An arginine stands out on one helix of the target, a putative Se/S carrier protein-like domain-containing protein from Eubacteriales. Next to it is a tyrosine, and a second helical stretch adds histidine, aspartate and several nonpolar side chains to the site. The binder is a nanobody. All structures and binding effects here are model predictions, and experiments might show otherwise.

Target sequence: MSYMEEYGLIAFSSRQHAIHFSDILKLAGCPVQLVSTPREISLGCGLSIKFPITLTSKVMKVYERYKHPITGFYHIRRIGNRTQIMRIPC

Starting nanobody: EVQLVESGGGVVQPGRSLRLSCAASGFKIKYYFMHWVRQAPGKGLEWIGNISPIGSTDYNPSLKSLVTISRDDSTNTLYLQMNSLRAEDTAIYYCAREDPVTERLDYWGKGTLVTVSS

This is the structural model for those sequences.
Amino acid sequence: MSYMEEYGLIAFSSRQHAIHFSDILKLAGCPVQLVSTPREISLGCGLSIKFPITLTSKVMKVYERYKHPITGFYHIRRIGNRTQIMRIPC
Amino acid sequence: EVQLVESGGGVVQPGRSLRLSCAASGFKIKYYFMHWVRQAPGKGLEWIGNISPIGSTDYNPSLKSLVTISRDDSTNTLYLQMNSLRAEDTAIYYCAREDPVTERLDYWGKGTLVTVSS
């Protein structure tokens, strides 16, 4: 069985920052979702922003303009019960 | 009904300081870039600076040493502190909101007049 899910993720050091930036992204036209931080990503507040891979450039442009505090950007690929995590430089 | 109302203008002597206020309603300023712009008599619009949703400021380089932009999220109010005022600072001062989709200034106040005169 091969099931694949791919998405972008933004990790934060505080829940307040995650909530604030998710609202900013929505106002900028980026349909994002607050999710629990995956266990494979160390340290953080337990909240992350999930976004479609196709929105990566737009989400990153908003981040670069806003300079919102984050701990990292990730590209996540799930194949069955395996997870690949790639940190995206920003 | 987005509204921006500037206040704090008036006649002030050269060398003095003045703080302008911009009361916002119909939206929360903590989610938007907010800008100050001025227009001296007979001149075009001059951008003063902005403040980001996280509180970072950016200024017109020619004004950077003379102005400070701040905001109070609990009162939904934007401020412009101006120091060492000169006759050339005589202008109508406007606050404006940036549309996060188009990045254009979509809502403006009616302005407050500052006259620097001895």
């Amino acid at each position: 069985m091969s099931y694949m899910e791919e998405y972008g993720l933004i990790a934060f050091s505080s829940r307040q920052h995650a909530i604030h930036f998710s609202d900013i992204l929505k106002l900028a036209g980026c349909p994002v979702q607050l999710v629990s931080t995956p266990r494979e990503i160390s340290l953080g507040c337990g909240l992350s922003i999930k976004f479609p891979i196709t929105l990566t450039s737009k989400v990153m442009k908003v981040y670069e303009r806003y300079k919102h505090p984050i701990t990292g950007f990730y590209h996540i690929r799930r194949i069955g019960n395996r997870t690949q995590i790639m940190r995206i430089p920003c | 009904e987005v509204q921006l109302v500037e206040s704090g203008g008036g006649v002030v002597q050269p060398g003095r300081s003045l703080r302008l206020s911009c009361a916002a309603s119909g939206f929360k300023i903590k989610y938007y870039f907010m800008h100050w712009v001025r227009q001296a008599p007979g001149k075009g619009l001059e951008w003063i600076g902005n403040i980001s949703p996280i509180g970072s400021t950016d200024y017109n380089p020619s004004l950077k040493s003379l102005v400070t932009i701040s905001r109070d999220d609990s009162t939904n109010t934007l401020y412009l502190q101006m120091n060492s005022l000169r006759a050339e600072d005589t202008a109508i001062y406007y606050c404006a909101r940036e549309d996060p989709v188009t990045e254009r200034l979509d809502y403006w106040g009616k302005g407050t007049l500052v006259t620097v005169s001895s």

Numbering runs sequentially along each chain, not by an antibody scheme. At the start, the binder's CDR1 loop meets target His20, Asp23, Leu27, Arg65 and Tyr66. CDR2 reaches target Ile24, Tyr66 and the loop from Lys67 to Pro69, while CDR3 rests on target Leu27 and Ala28 and forms a salt bridge with Arg65.

Round 1. For this binder, p.Ile54Leu in CDR2 is predicted to help binding. Isoleucine lies against target Lys67, His68 and Pro69, whereas leucine keeps only His68. Elsewhere, binder Tyr31 gains target Ile24, binder Glu103 gains target Arg65, and binder Pro100 trades target Leu27 for Tyr66. Moving the side-chain branch may let the whole interface settle differently. This variant becomes the working design.

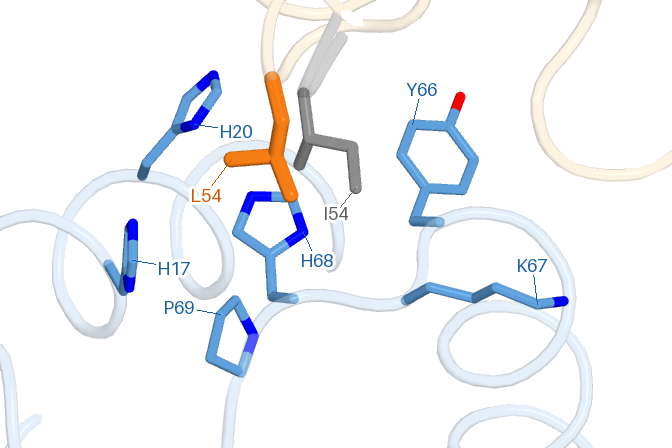
Binder mutation p.Ile54Leu, with the old side chain gray, the new one orange, and target residues including Lys67, His68 and Pro69 blue. Each close-up shows one of several predicted models, with close polar atoms joined by dashes; the text goes by what most predictions agree on, which may be fewer bonds.

Round 2. With p.Tyr31Gln in CDR1, the binder's modelled hold on the target loosens sharply. Tyrosine spreads over target His20, Asp23, Ile24 and Leu27 and hydrogen-bonds to Asp23. Glutamine retains only Leu27, probably because a slim, polar chain cannot cover the helix as a ring does. Tyrosine stays.

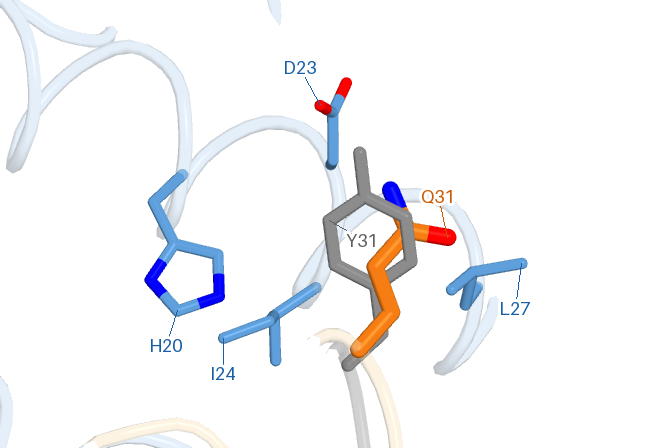
Binder p.Tyr31Gln beside target His20, Asp23, Ile24 and Leu27.

Round 3. In the computational screen, p.Tyr32Leu in CDR1 is predicted to weaken binding. Both side chains touch target Leu27, but neighboring binder Tyr31 loses its own contact with that residue. The ring may therefore help position its neighbor, and the mutation is dropped.

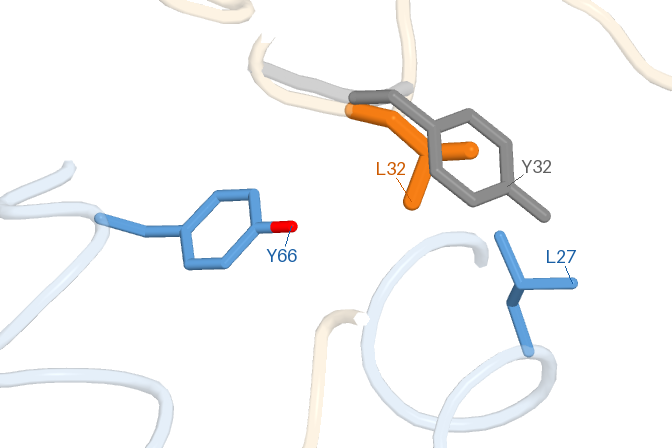
Binder p.Tyr32Leu beside target Leu27 and Tyr66.

Round 4. For p.Glu98Tyr in CDR3, the computed binding verdict is strongly unfavorable. Glutamate forms the salt bridge with target Arg65, and tyrosine removes the charge while adding bulk. The variant cannot be placed reliably on the target, so its contacts are unknown. Glutamate stays.

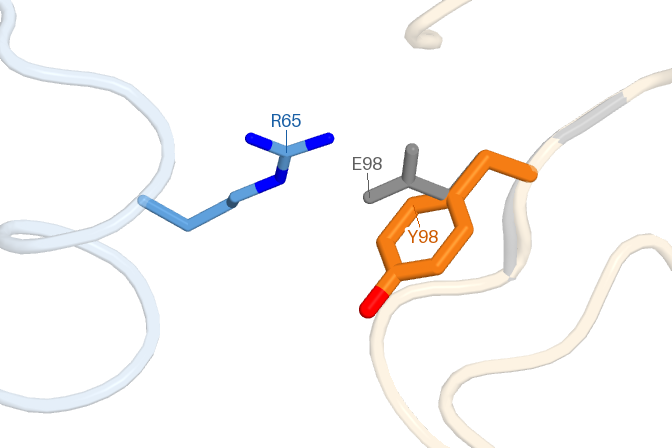
Binder p.Glu98Tyr laid onto the working design's pose, with target Arg65.

Round 5. For this binder, p.Leu54Thr is expected to hinder binding severely. Leucine rests against target His68, while the threonine variant yields no dependable binding arrangement. A shorter, more polar side chain may fit this loop poorly, though no new contacts are available to confirm it. Leucine remains.

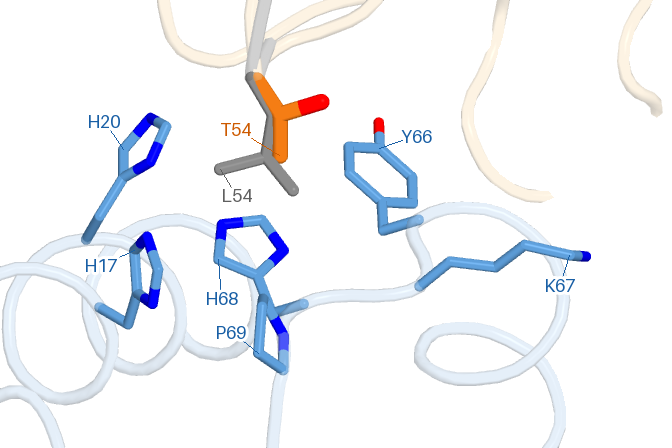
Binder p.Leu54Thr laid onto the working design's pose, near target Lys67, His68 and Pro69.

Round 6. With p.Tyr31Phe, the predicted hold is essentially unchanged. Phenylalanine gives up the hydrogen bond to target Asp23 but still covers His20, Asp23, Ile24 and Leu27. Read alongside the glutamine result, this suggests that the ring matters more than the hydroxyl. The working design keeps tyrosine.

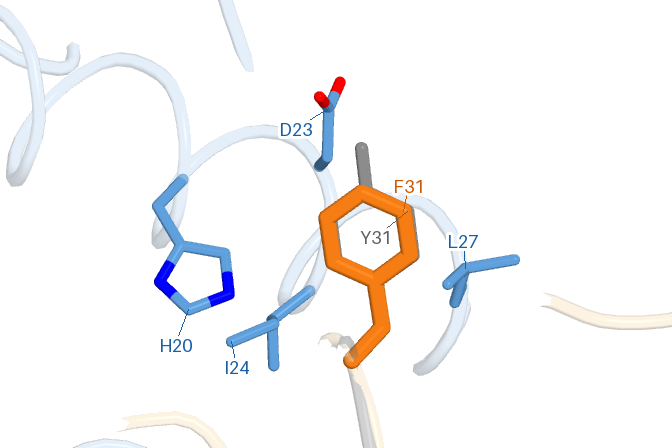
Binder p.Tyr31Phe beside target His20, Asp23, Ile24 and Leu27.

Round 7. In the screen, p.Phe33Ala in CDR1 is predicted to leave binding about the same. Phenylalanine touches target Arg65 and Tyr66, and alanine keeps only Tyr66. Binder Tyr32 also loses target Leu27, and binder Pro100 loses target Ala28. A visible contact, it seems, need not contribute much. The mutation is not carried forward.

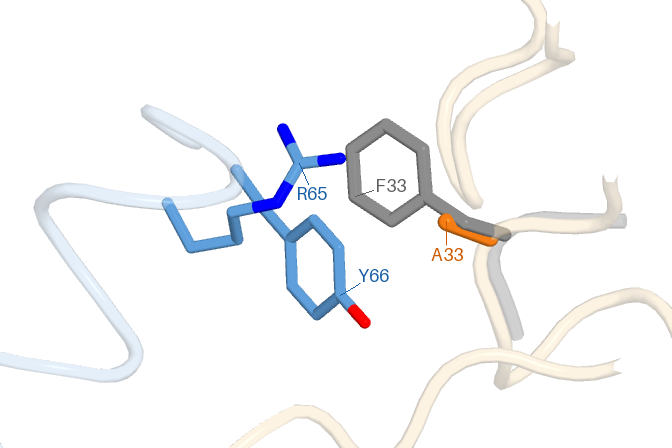
Binder p.Phe33Ala beside target Arg65 and Tyr66.

Round 8. For p.Lys30Arg in CDR1, the computed binding verdict is favorable. Both residues are positively charged and make a backbone hydrogen bond to target His20. Elsewhere, binder Pro100 loses target Tyr66, so the contacts do not explain the gain. Arg30 joins Leu54 in the working design.

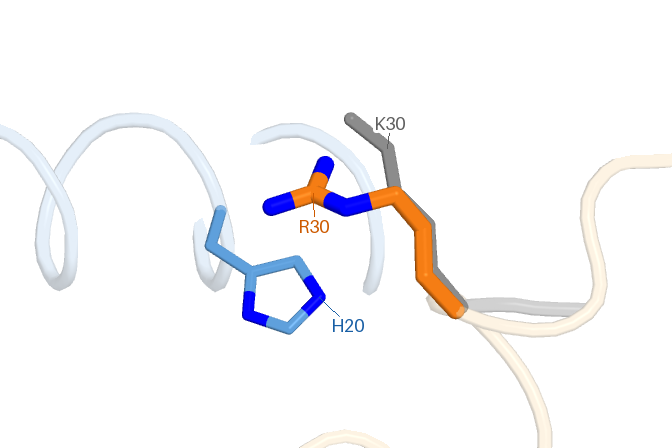
Binder p.Lys30Arg beside target His20.

Round 9. For this binder, p.Glu98Thr is predicted to hinder binding greatly. Threonine has neither the charge nor the reach that glutamate brings to target Arg65, and no trustworthy complex emerges. Since a small replacement also fares badly, bulk alone is an unlikely explanation at this position. Glutamate is retained.

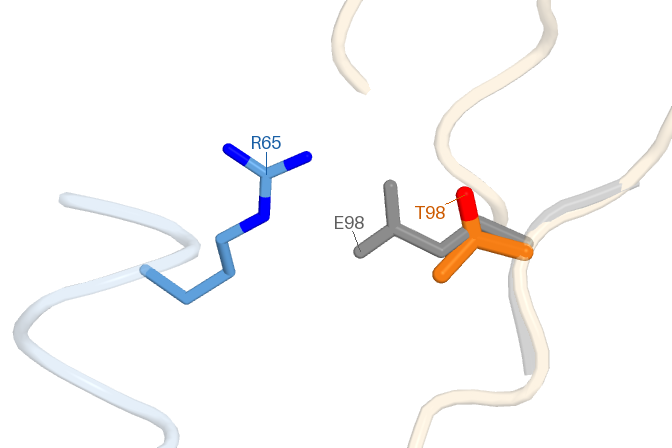
Binder p.Glu98Thr laid onto the working design's pose, with target Arg65.

Round 10. With p.Leu54Tyr, the modelled hold loosens markedly. Where leucine sits against target His68, tyrosine only grazes His20, Tyr66 and His68. Binder Arg30 gains packing against target His20, but binder Tyr31 loses target Ile24. The larger ring apparently cannot settle into leucine's place, and leucine stays.

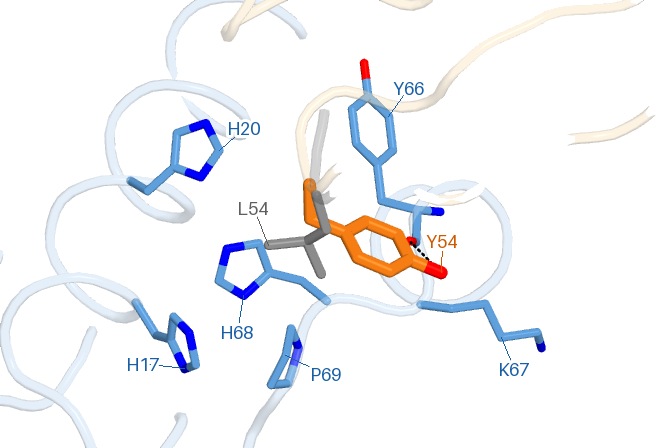
Binder p.Leu54Tyr near target His20, Tyr66 and His68.

Round 11. In the screen, p.Pro100Asn in CDR3 is predicted to leave binding roughly unchanged. In the working design, proline touches target Leu27 and Ala28. Asparagine touches Ala28 and Tyr66 instead, and binder Tyr32 loses target Leu27. The gains and losses may cancel, and the mutation is set aside.

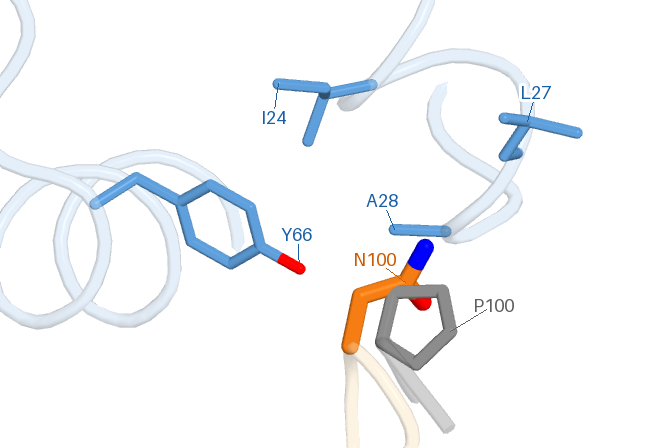
Binder p.Pro100Asn beside target Ile24, Leu27, Ala28 and Tyr66.

Round 12. For p.Tyr32Ser, the computed binding verdict is strongly unfavorable. Tyrosine leans on target Leu27, whereas serine loses that contact and merely brushes target Tyr66. A small polar group probably leaves the nonpolar leucine poorly covered. Tyrosine is kept.

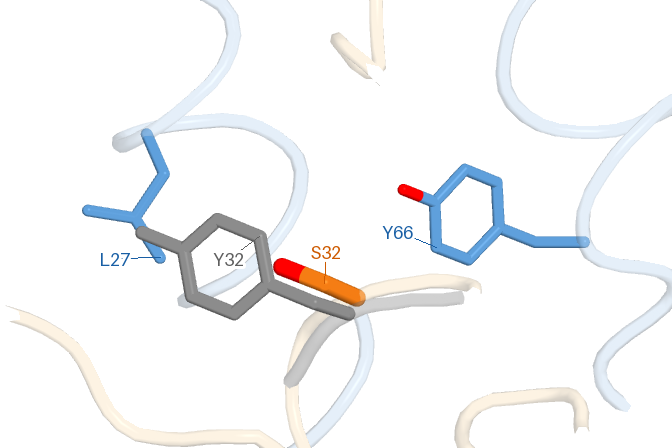
Binder p.Tyr32Ser beside target Leu27 and Tyr66.

Round 13. For this binder, p.Asn50Phe in CDR2 is expected to hinder binding severely. Asparagine makes only glancing contact with target Arg65, and the variant's placement is too uncertain to interpret. One possibility is that a bulky ring crowds the arginine and its salt bridge. Asparagine stays.

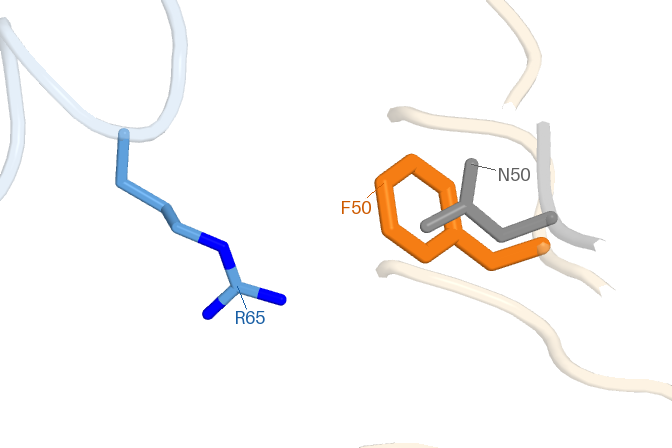
Binder p.Asn50Phe laid onto the working design's pose, with target Arg65.

Round 14. With p.Pro100Tyr, the predicted hold loosens greatly. Tyrosine keeps proline's contacts with target Leu27 and Ala28 and adds Ile24 and Tyr66. However, binder Tyr32 loses target Leu27, and binder Val101 loses target Ala28. The ring may win its contacts by displacing its neighbors, and it is not kept.

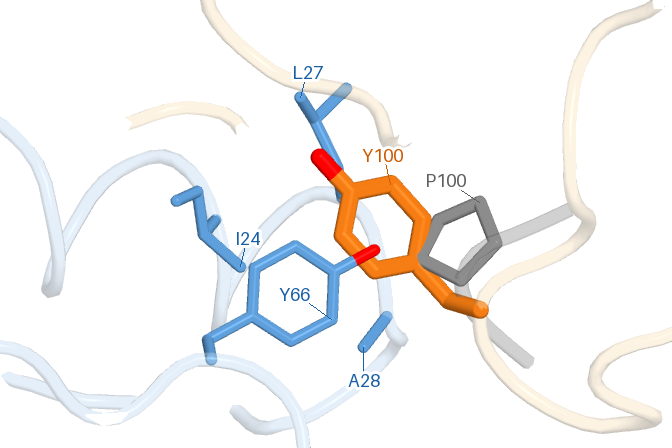
Binder p.Pro100Tyr beside target Ile24, Leu27, Ala28 and Tyr66.

Round 15. In the screen, p.Glu98Asn is predicted to weaken binding drastically. Asparagine can form hydrogen bonds but cannot replace the salt bridge to target Arg65, and again no reliable complex results. Every replacement tried here is uncharged, which points to a need for the charge. Glutamate remains.

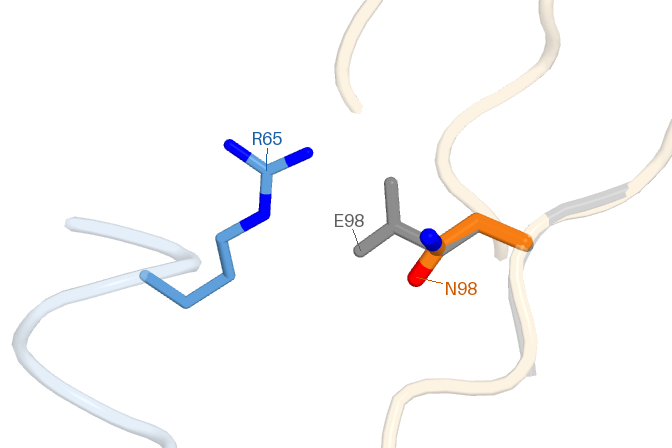
Binder p.Glu98Asn laid onto the working design's pose, with target Arg65.

Round 16. For p.Pro100Ile, the computed binding verdict is strongly favorable. Isoleucine keeps target Leu27 and Ala28 and adds Ile24, Val62 and Tyr66, while binder Val101 gains target Lys58. A branched, nonpolar side chain seems to fill the hydrophobic space between the helices without the losses that tyrosine causes nearby. Ile100 enters the working design.

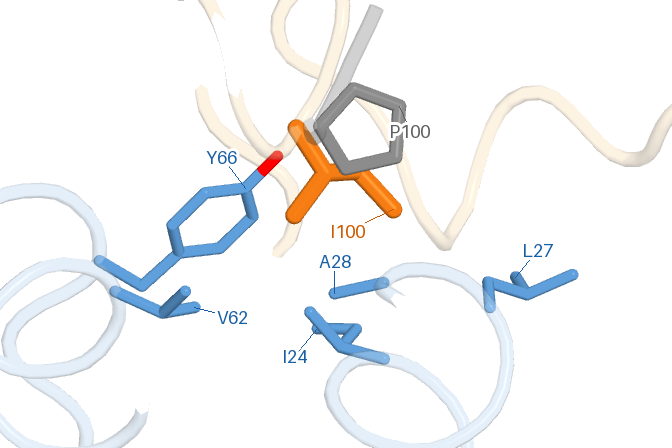
Binder p.Pro100Ile beside target Ile24, Leu27, Ala28, Val62 and Tyr66.

Round 17. For this binder, p.Tyr32Ala is predicted to hinder binding greatly. Alanine loses tyrosine's contact with target Leu27 and scarcely reaches Tyr66, and binder Val101 loses target Lys58. Since nonpolar alanine suffers as serine does, lost size is a likelier cause than polarity. Tyrosine stays.

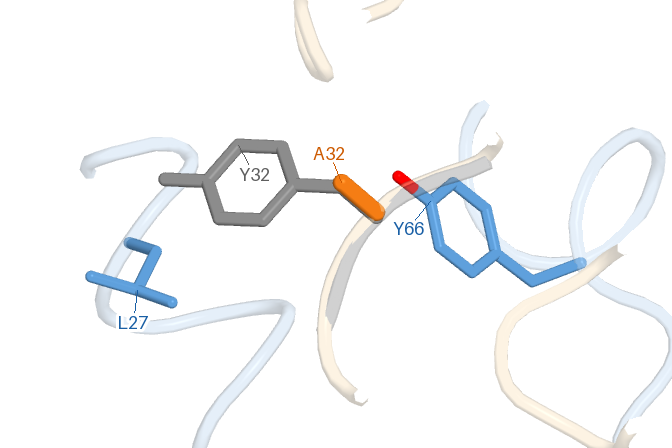
Binder p.Tyr32Ala beside target Leu27 and Tyr66.

The best design of the series carries p.Lys30Arg, p.Ile54Leu and p.Pro100Ile. It ranks far above the start in predicted binding, and its interface is modelled with confidence.

Final nanobody: EVQLVESGGGVVQPGRSLRLSCAASGFKIRYYFMHWVRQAPGKGLEWIGNISPLGSTDYNPSLKSLVTISRDDSTNTLYLQMNSLRAEDTAIYYCAREDIVTERLDYWGKGTLVTVSS

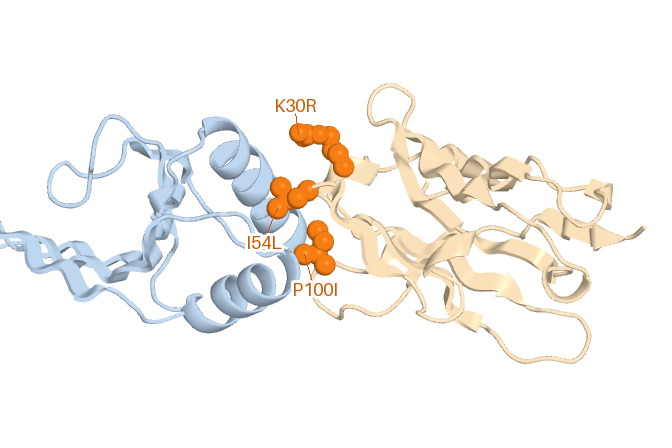
The whole final complex, with the target pale blue, the binder pale orange, and side chains that differ from the start as orange spheres.

Against this target, the predictions favor a charge pair combined with well-fitted nonpolar packing. Binder Glu98 supplies the partner for target Arg65, and binder Ile100 spans the patch formed by target Ile24, Leu27, Ala28, Val62 and Tyr66. Binder position 31 favors an aromatic ring, with or without a hydroxyl, and position 32 favors tyrosine against target Leu27. Leucine is the best residue tried at binder position 54, beside target His68. Arginine outranks lysine at binder position 30 for reasons that remain unclear, while position 33 tolerates alanine.

The predictions argue against uncharged residues at binder position 98, glutamine at 31, smaller side chains at 32, and threonine at 54. They also disfavor aromatic bulk at binder positions 50, 54 and 100, where fit appears to matter more than size.